# Fitting an antibody Fv to bacterial ribosomal protein uL29

The target is the bacterial large ribosomal subunit protein uL29, and the site poses a problem of mixed chemistry. A largely greasy N-terminal segment lies beside a helical face where arginines and lysines are interspersed with small, uncharged residues. An antibody has to accommodate exposed backbone, hydrocarbon and positive charge within one footprint.

Target sequence: MTVFLELMKKSATDLRAEYHALAREEMNLRFQHAAKQLKNTSSLRHVKRKKARVKTALCVILDKKG

Starting Fv: VH: QVQLVQSGAEVKKPGASVKVSCKASGYTFKYYVLHWVRQAPGQGLEWMGETFLAIGETTYNEKFKGKATMTRDTSTSTAYMELSSLRSEDTAVYYCTITNLLREGEEYWGQGTLVTVSS VL: DIVMTQTPLSLSVTPGQPASISCRSSQSLVDSDGNTLLEWYLQKPGQSPKLLIYKASNRASGVPDRFSGSGSGTDFTLKISRVEAEDVGVYYCFQDDDEYLTFGQGTKLEIK

Co-folded model of the target and the binder:
């Protein structure tokens, strides 16, 4: 359960860009799910998990700077 | 140096709820992801979900949505898991475990909490 | 979901002899950064699980060098070069890629 180290090496700028990209992807998957066009709902959970990891890494990096 | 201490064993009747606690000490709580893992008697390990402690967000194993509610309190460095509508099949040892985001290969486990559901 | 399949499920070994445990994943465990997200755990009798190996082949802190992990893609092996009495317990493989986190069924190691 140790995947975060690579995210922790990224800059705050890169992490913010990745967060926004994942947020857009999540929104698109939520629309597909609401329209009953999403075949594999694990895709939505997968994106949610990635987004949470990126937000966590950003929070920790900014906290260590302050 | 990091320690996880879980709340004590619980005996519950079917239909009741239980709240298991996991208190961390010895390092900054926000730098961890906390997982809950269960082990039914004589069975293997099963991942239940994770809480990203810095942001308070939880990802659940689909099996436990509606059964488990995972929260944390950063002021006391404590994570919680509440199990609702208990049934005999919920009898298990429940472990918390944390992963250090800053130090690869470093992981800590609580001692486990036995929850027994019997009539 | 990624299914993790271990073989054998039970293993009895004379002290000082080697042991080998296999784990197969239903899909590749290589992430977008090229890391192999496969871990091995040992649960000794009456104890919490402990991490032995992470990223398929790296020993966790305090793990003896008689333990080694290998493999890539979908096929993985844990080897113990010389089994000791303290190695008794249940060994689990575990995946932590971008999907659900899942354990193998476990392999019980006993001393004969």
């Amino acid at each position: 359960m140790t995947v975060f180290l690579e995210l922790m090496k990224k800059s705050a700028t890169d992490l913010r860009a990745e967060y926004h990209a994942l947020a857009r992807e999540e929104m698109n998957l939520r629309f597909q799910h609401a329209a009953k066009q999403l075949k594999n709902t694990s895709s939505l959970r997968h994106v949610k998990r990635k987004k949470a990891r990126v937000k966590t890494a950003l929070c920790v990096i900014l906290d260590k700077k302050g | 140096q990091v320690q996880l201490v879980q709340s004590g064993a619980e005996v519950k009747k079917p239909g009741a709820s239980v709240k298991v606690s996991c208190k961390a000490s010895g390092y900054t709580f926000k730098y961890y992801v906390l997982h809950w893992v269960r082990q039914a008697p004589g069975q293997g390990l099963e991942w239940m979900g994770e809480t990203f402690l810095a942001i308070g967000e939880t990802t659940y194993n689909e099996k436990f949505k509606g059964k488990a509610t995972m929260t944390r309190d950063t002021s006391t460095s404590t994570a919680y898991m509440e199990l609702s509508s208990l049934r005999s099949e919920d009898t298990a040892v429940y472990y918390c475990t944390i992963t250090n985001l800053l130090r690869e290969g470093e992981e800590y486990w609580g001692q486990g909490t036995l929850v027994t559901v019997s009539s | 979901d990624i299914v993790m399949t271990q073989t054998p499920l039970s293993l009895s070994v004379t002290p000082g002899q080697p042991a080998s445990i296999s784990c197969r994943s239903s899909q590749s465990l290589v992430d977008s950064d090229g890391n192999t997200l496969l871990e091995w755990y040992l649960q000794k009798p009456g104890q919490s699980p402990k991490l032995l190996i992470y990223k398929a082949s790296n020993r966790a802190s305090g793990v003896p060098d008689r333990f080694s992990g290998s493999g890539s893609g979908t096929d993985f092996t844990l080897k113990i070069s010389r089994v000791e009495a303290e190695d008794v317990g249940v060994y689990y493989c575990f995946q932590d890629d971008d999907e659900y986190l899942t354990f193998g069924q476990g392999t019980k190691l006993e001393i004969k």

All structures and binding effects here are model predictions, and experiments might show something different.

Numbering is sequential along each chain and follows no antibody scheme. Antibody residues are marked heavy or light, and all others belong to the target. Each variant is built on and compared with the parent, the best design so far.

At the start, the target's Met1 sits between the heavy and light chains. CDR-H2 lies against the helix around Ala52, and the acidic CDR-L3 faces Arg45, His46, Arg49 and Arg53.

## Light Glu99→Asp

With light Glu99→Asp, the binder is expected to bind more tightly. The CDR-L3 glutamate only grazes His46 and Arg49, whereas aspartate rests against His46 and hydrogen-bonds to it. The charge is unchanged, so the shorter side chain probably just places its carboxylate better. Elsewhere, heavy Tyr31 gains a hydrogen bond to Asp63. This variant becomes the parent.

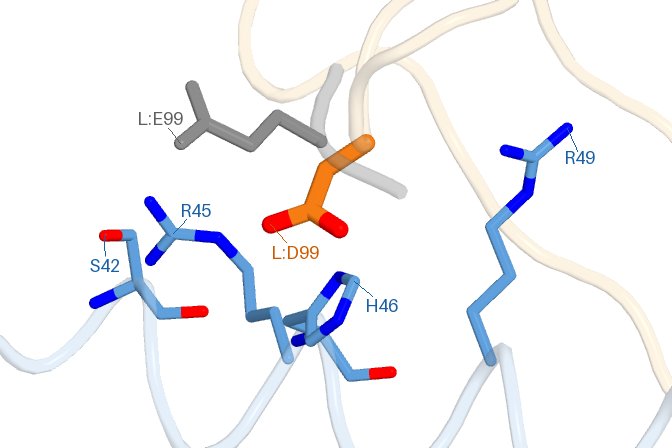
Light Glu99→Asp near Arg45, His46 and Arg49, with the old side chain in gray, the new one in orange and target residues in blue. Each close-up shows one of several predicted models, with close polar atoms joined by dashes; the description keeps to bonds found in a majority of the models.

## Heavy Leu101→Gly, heavy Glu107→Phe and light Asp98→Asn

Against the target, this triple variant is predicted to perform worse than the parent. In CDR-H3, glycine gives up the leucine's packing on Phe4, and phenylalanine still touches Met1 but lacks the glutamate's hydrogen bond to its backbone. In CDR-L3, the backbone bond from light 98 to Arg49 disappears. Heavy Phe52 also leaves Phe4. A looser hold on the N-terminal segment is a plausible cause, though no single mutation can be blamed.

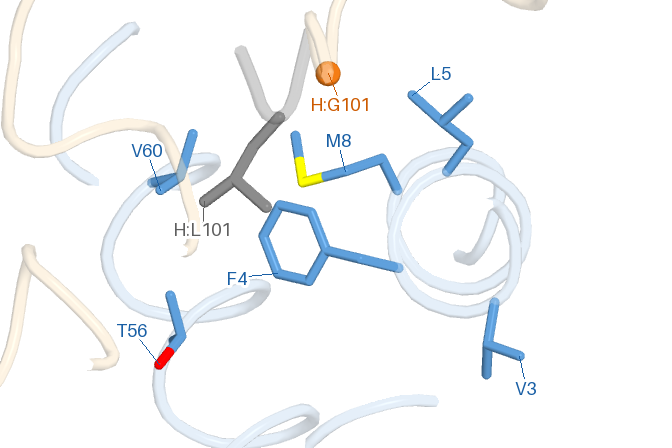
Heavy Leu101→Gly with Phe4, Leu5 and Met8.

## Heavy Ile55→Leu

Per the model, binding after heavy Ile55→Leu moves downward. Both isomers pack on Ala52 and Lys55 from CDR-H2, so the local contacts do not explain the loss. The antibody does adopt a different pose, which may mean that the fit depends on isoleucine's β-branched shape.

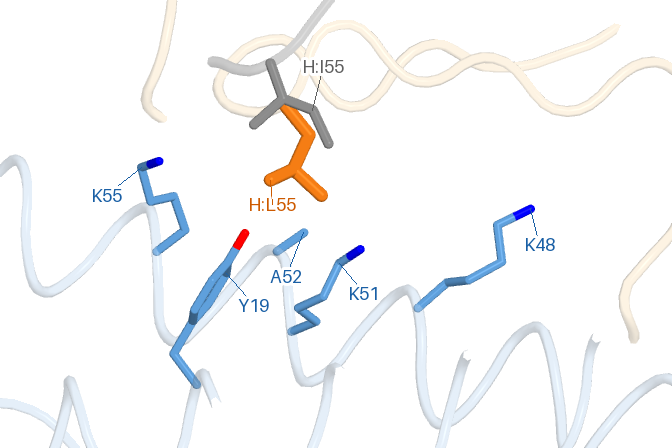
Heavy Ile55→Leu near Ala52 and Lys55, with the old binder laid onto the new pose.

## Light Asp99→Ser and light Leu101→Tyr

Where light Asp99→Ser and Leu101→Tyr are made, the computed affinity slips. Serine touches Arg45 and His46 but loses the hydrogen bond to the histidine. Tyrosine, replacing a CDR-L3 leucine that hardly reaches the target, hydrogen-bonds to Arg49 and Arg53. Either these bonds fail to repay the loss of the aspartate, or the larger ring carries its own cost.

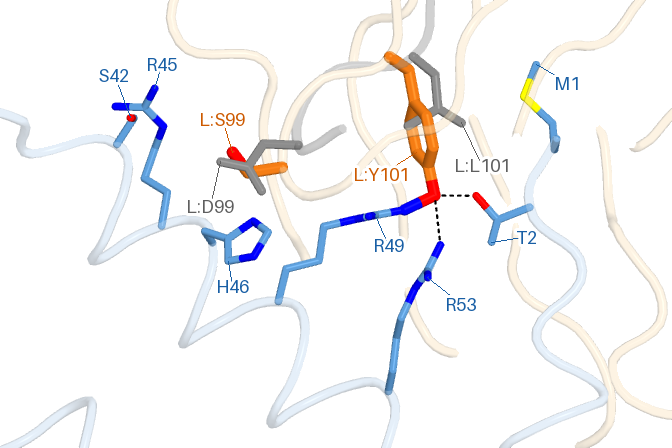
Light Asp99→Ser and Leu101→Tyr among Arg45, His46, Arg49 and Arg53.

## Light Asn35→Leu and light Leu101→Glu

In terms of binding, light Asn35→Leu with Leu101→Glu presumably makes the binder inferior to the parent. The CDR-L1 asparagine has no stable contact, and leucine only brushes Glu6. The new glutamate forms a salt bridge with Arg49, but heavy Trp109 leaves Met1 and light Asp96 leaves Thr2. Since the parent already offers Arg49 acidic partners, another may add little against the cost of shedding its water.

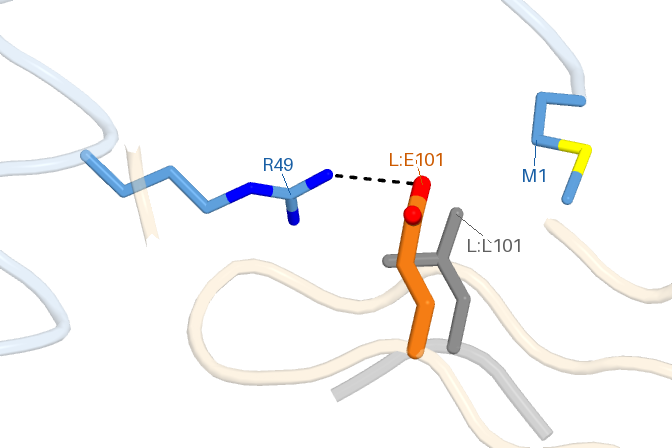
Light Leu101→Glu with Met1 and Arg49.

## Heavy Thr99→Ile and heavy Glu104→Ala

The predicted affinity of the heavy Thr99→Ile, Glu104→Ala variant sinks below the parent's. Both CDR-H3 positions keep their partners, Met1 and Leu5 respectively. Around them, however, heavy Glu107 and light Tyr41 lose hydrogen bonds to the Met1 backbone, and heavy Trp109 loses its packing there. The pair appears to unsettle the Met1 pocket.

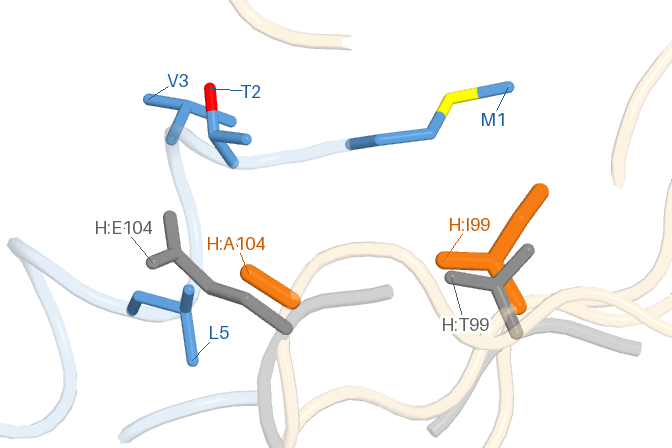
Heavy Thr99→Ile and Glu104→Ala beside Met1, Thr2, Val3 and Leu5.

## Heavy Glu57→Phe and light Asp96→Leu

With heavy Glu57→Phe and light Asp96→Leu, the binder is expected to bind more tightly. In CDR-H2, a salt bridge to Lys55 gives way to a ring lying on Lys48 and Ala52. In CDR-L3, leucine gives up the bridges to Arg49 and Arg53, keeps contact with Thr2 and adds Met1. Heavy Val37 also reaches Met1, and heavy Thr99 hydrogen-bonds to its backbone, although light Tyr41 no longer does.

Burying nonpolar surface seems to be worth more here than these ion pairs, which must compete with water. Both mutations are carried forward, their separate contributions unknown.

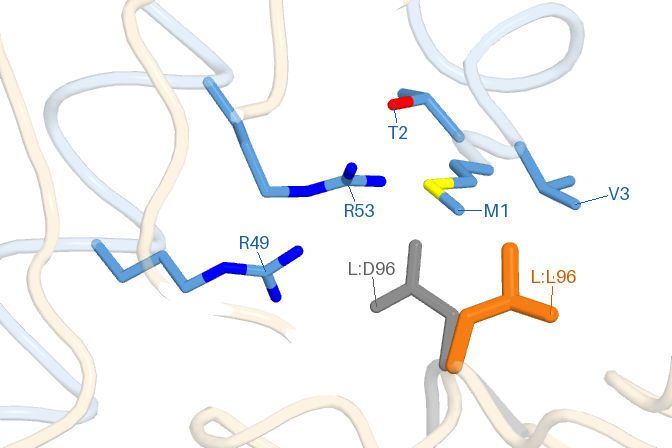
Light Asp96→Leu with Met1, Thr2, Arg49 and Arg53.

## Heavy Glu50→Asn, light Leu37→Tyr and light Phe94→Ile

Against the target, this variant is predicted to perform far worse than the parent. Asparagine loses the CDR-H2 salt bridge to Arg49, tyrosine loses the CDR-L1 packing on Val3, and isoleucine no longer reaches Met1 from CDR-L3. The pose shifts, with heavy His35 leaving Met1 and heavy Tyr31 losing its bond to Asp63. Removing these supports together is probably more than the interface can absorb.

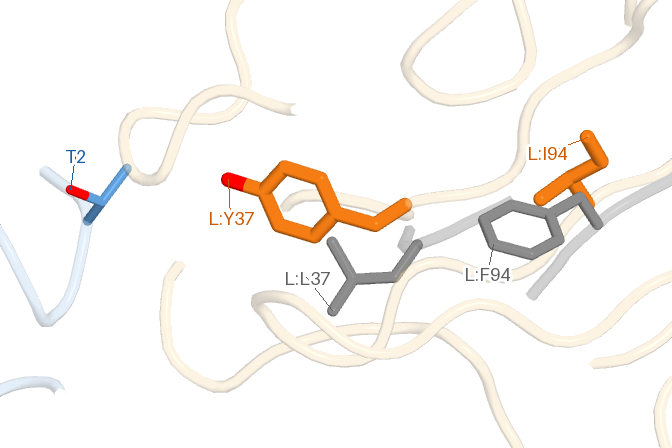
Light Leu37→Tyr and Phe94→Ile near Thr2, with the old binder laid onto the new pose.

## Heavy Leu102→Arg and light Tyr100→Asp

Per the model, binding after heavy Leu102→Arg and light Tyr100→Asp moves upward. The CDR-H3 arginine keeps the leucine's contact with Met8, trades Lys64 for Gly66 and hydrogen-bonds to the Val60 backbone. In CDR-L3, a tyrosine that now scarcely meets Arg45 becomes an aspartate that pairs with it. Either new polar contact could account for the gain, and the double variant becomes the parent.

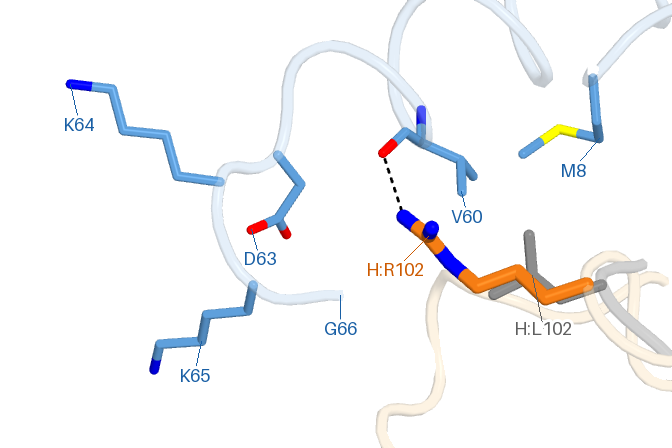
Heavy Leu102→Arg with Met8, Val60, Lys64 and Gly66.

## Heavy Thr99→Pro

Where heavy Thr99→Pro is made, the computed affinity drops steeply. The parent's threonine hydrogen-bonds to the Met1 backbone and packs on Thr2, while the variant has no reliable binding pose. Proline has neither a hydroxyl nor a backbone NH, and it restricts the chain, so it probably disrupts both the bonding and the shape of CDR-H3.

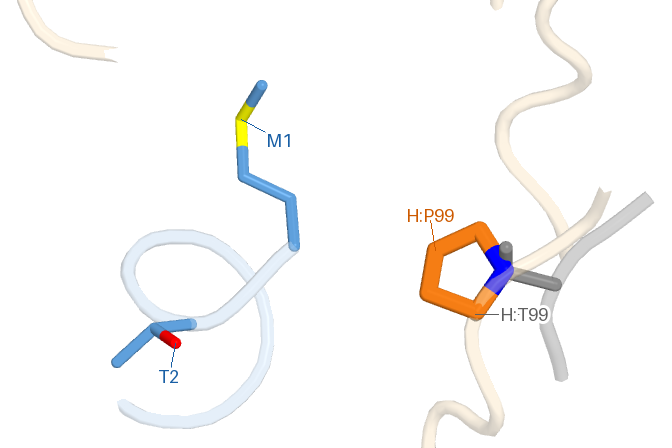
Heavy Thr99→Pro beside Met1 and Thr2.

## Light Asp33→Asn

In terms of binding, light Asp33→Asn presumably leaves the binder on par with the parent. The CDR-L1 aspartate sits near the like-charged Glu6, and asparagine keeps the contact without the charge. Any repulsion seems too weak to matter, perhaps because water screens it. The parent keeps its aspartate.

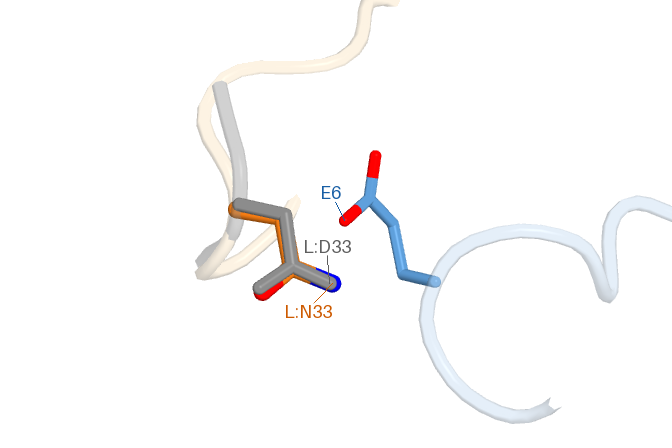
Light Asp33→Asn next to Glu6.

## Heavy Tyr31→Phe and light Leu37→Glu

The predicted affinity of the heavy Tyr31→Phe, light Leu37→Glu variant falls below the parent's. The CDR-H1 ring still lies on Val60 and Asp63, but without its hydroxyl it loses the hydrogen bond to Asp63. Glutamate, like tyrosine before it at light 37, fails to keep the packing on Val3. Heavy His35 also loses its bonds to the Met1 backbone and Thr2. Either end of the interface could be responsible.

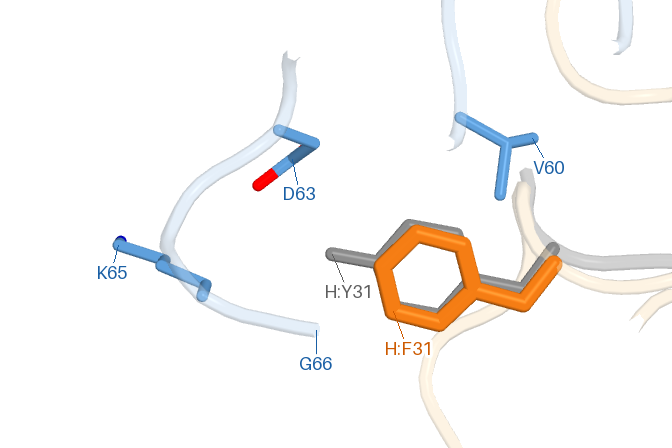
Heavy Tyr31→Phe with Val60, Asp63 and Gly66.

## Heavy Tyr31→Val, heavy Glu50→Tyr and heavy Phe52→Leu

With these three heavy-chain mutations, the binder is expected to bind far less tightly. In the parent, heavy Tyr31 holds Val60 and Asp63, heavy Glu50 pairs with Arg49, and heavy Phe52 covers Phe4, Ala52 and Arg53. The variant yields no trustworthy pose, so its contacts cannot be read. Both replacements of heavy Glu50 accompany large losses, which suggests, without isolating it, that its salt bridge matters.

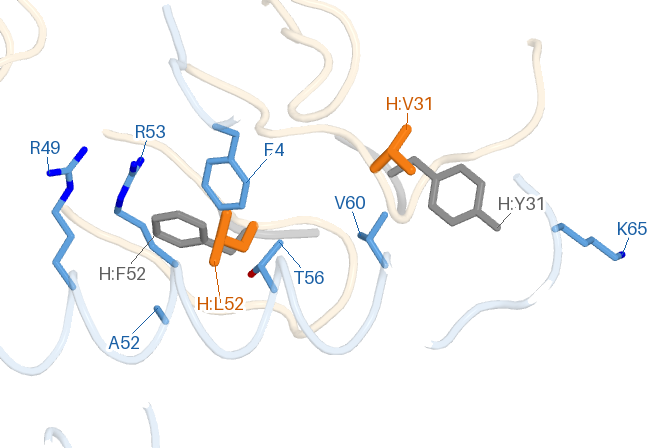
Heavy Phe52→Leu and Tyr31→Val near Phe4, Ala52, Arg53 and Val60, with the variant laid onto the earlier design's pose.

## Heavy Lys30→Gly, heavy Leu101→Pro and heavy Glu107→Pro

Against the target, this variant is predicted to perform far worse than the parent. Glycine removes a CDR-H1 salt bridge to Asp63. Heavy Pro101 still touches Phe4, but heavy Pro107 loses the bond to the Met1 backbone, and heavy His35 lets go of Met1 and Thr2. Two prolines may distort CDR-H3 and the neighboring pocket, compounding the lost ion pair.

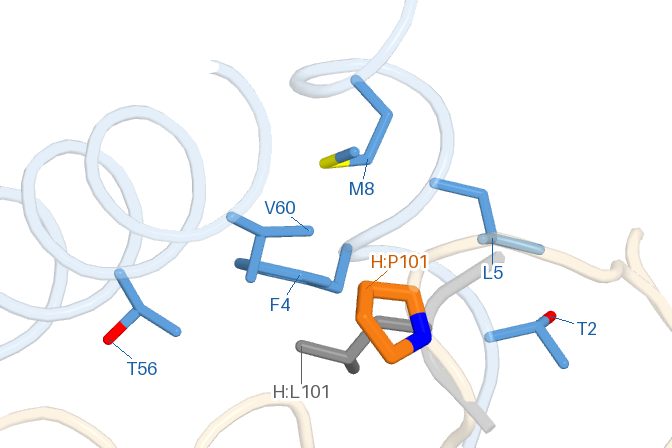
Heavy Leu101→Pro among Phe4, Leu5 and Met8.

## Heavy Phe52→Gln, heavy Arg102→Leu and light Asp100→Gln

Per the model, binding after these three mutations moves upward. Heavy Gln52 gives up Phe4 but still packs on Ala52 and Arg53, and its amide hydrogen-bonds to Thr56 and the Arg53 backbone. The restored heavy Leu102 exchanges the arginine's backbone bond for packing on Val60 and Lys64, while keeping Met8. Light Gln100 rests on Arg45 without a salt bridge.

The new bonds from heavy Gln52 are an attractive explanation, though untested alone. Evidently neither heavy Arg102 nor light Asp100 is indispensable. All three mutations are kept.

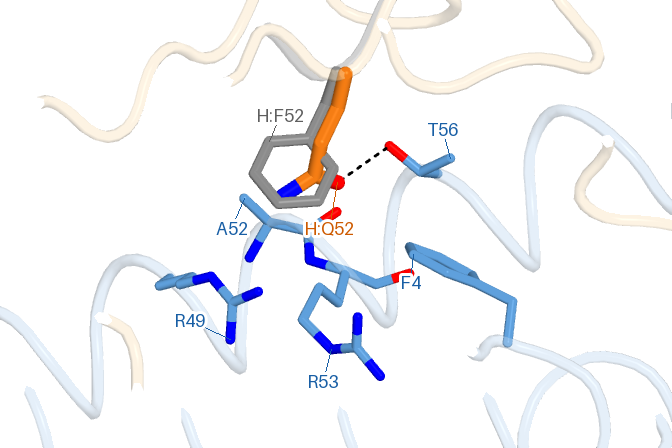
Heavy Phe52→Gln with Phe4, Ala52, Arg53 and Thr56.

## The resulting design

This last variant is the best overall, with a confidently modelled interface and far better predicted binding than the start. It carries heavy Phe52→Gln and Glu57→Phe, and light Asp96→Leu, Glu99→Asp and Tyr100→Gln.

Final Fv: VH: QVQLVQSGAEVKKPGASVKVSCKASGYTFKYYVLHWVRQAPGQGLEWMGETQLAIGFTTYNEKFKGKATMTRDTSTSTAYMELSSLRSEDTAVYYCTITNLLREGEEYWGQGTLVTVSS VL: DIVMTQTPLSLSVTPGQPASISCRSSQSLVDSDGNTLLEWYLQKPGQSPKLLIYKASNRASGVPDRFSGSGSGTDFTLKISRVEAEDVGVYYCFQLDDDQLTFGQGTKLEIK

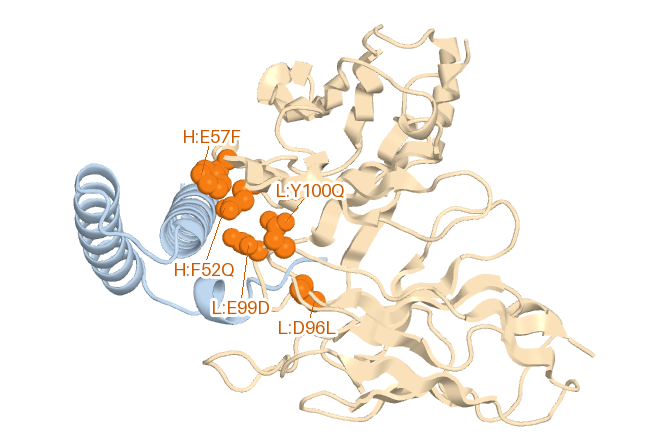
The final complex, with the target in pale blue, the binder in pale orange and side chains that differ from the start as orange spheres.

## What this target wants from a binder

The predictions favor a snug pocket for Met1, with a nonpolar lining and polar partners for its backbone. Heavy Val37 and Trp109 and light Phe94 and Leu96 help form the lining, while heavy His35, Thr99 and Glu107 and light Glu39 supply hydrogen bonds. Leucines at light 37, heavy 101 and heavy 102 cover Val3, Phe4 and Met8.

Along the helix, they favor selectively placed acids: a short one at light 99 for His46 and Arg45, and heavy Glu50 for Arg49. The rest of this face takes uncharged side chains well, with a ring at heavy 57, isoleucine at heavy 55, an amide at heavy 52 and tyrosine at heavy 31 for Asp63. Light 100 and heavy 102 accept more than one chemistry, and the charge at light 33 makes little difference. Most of these preferences are inferred from combined mutations.

The predictions argue against prolines in CDR-H3, changes that loosen the hold on Met1, and assuming that an isomer will fit equally well. They also discourage adding a salt bridge wherever a basic residue is within reach, since on this face packing and well-placed hydrogen bonds can serve better.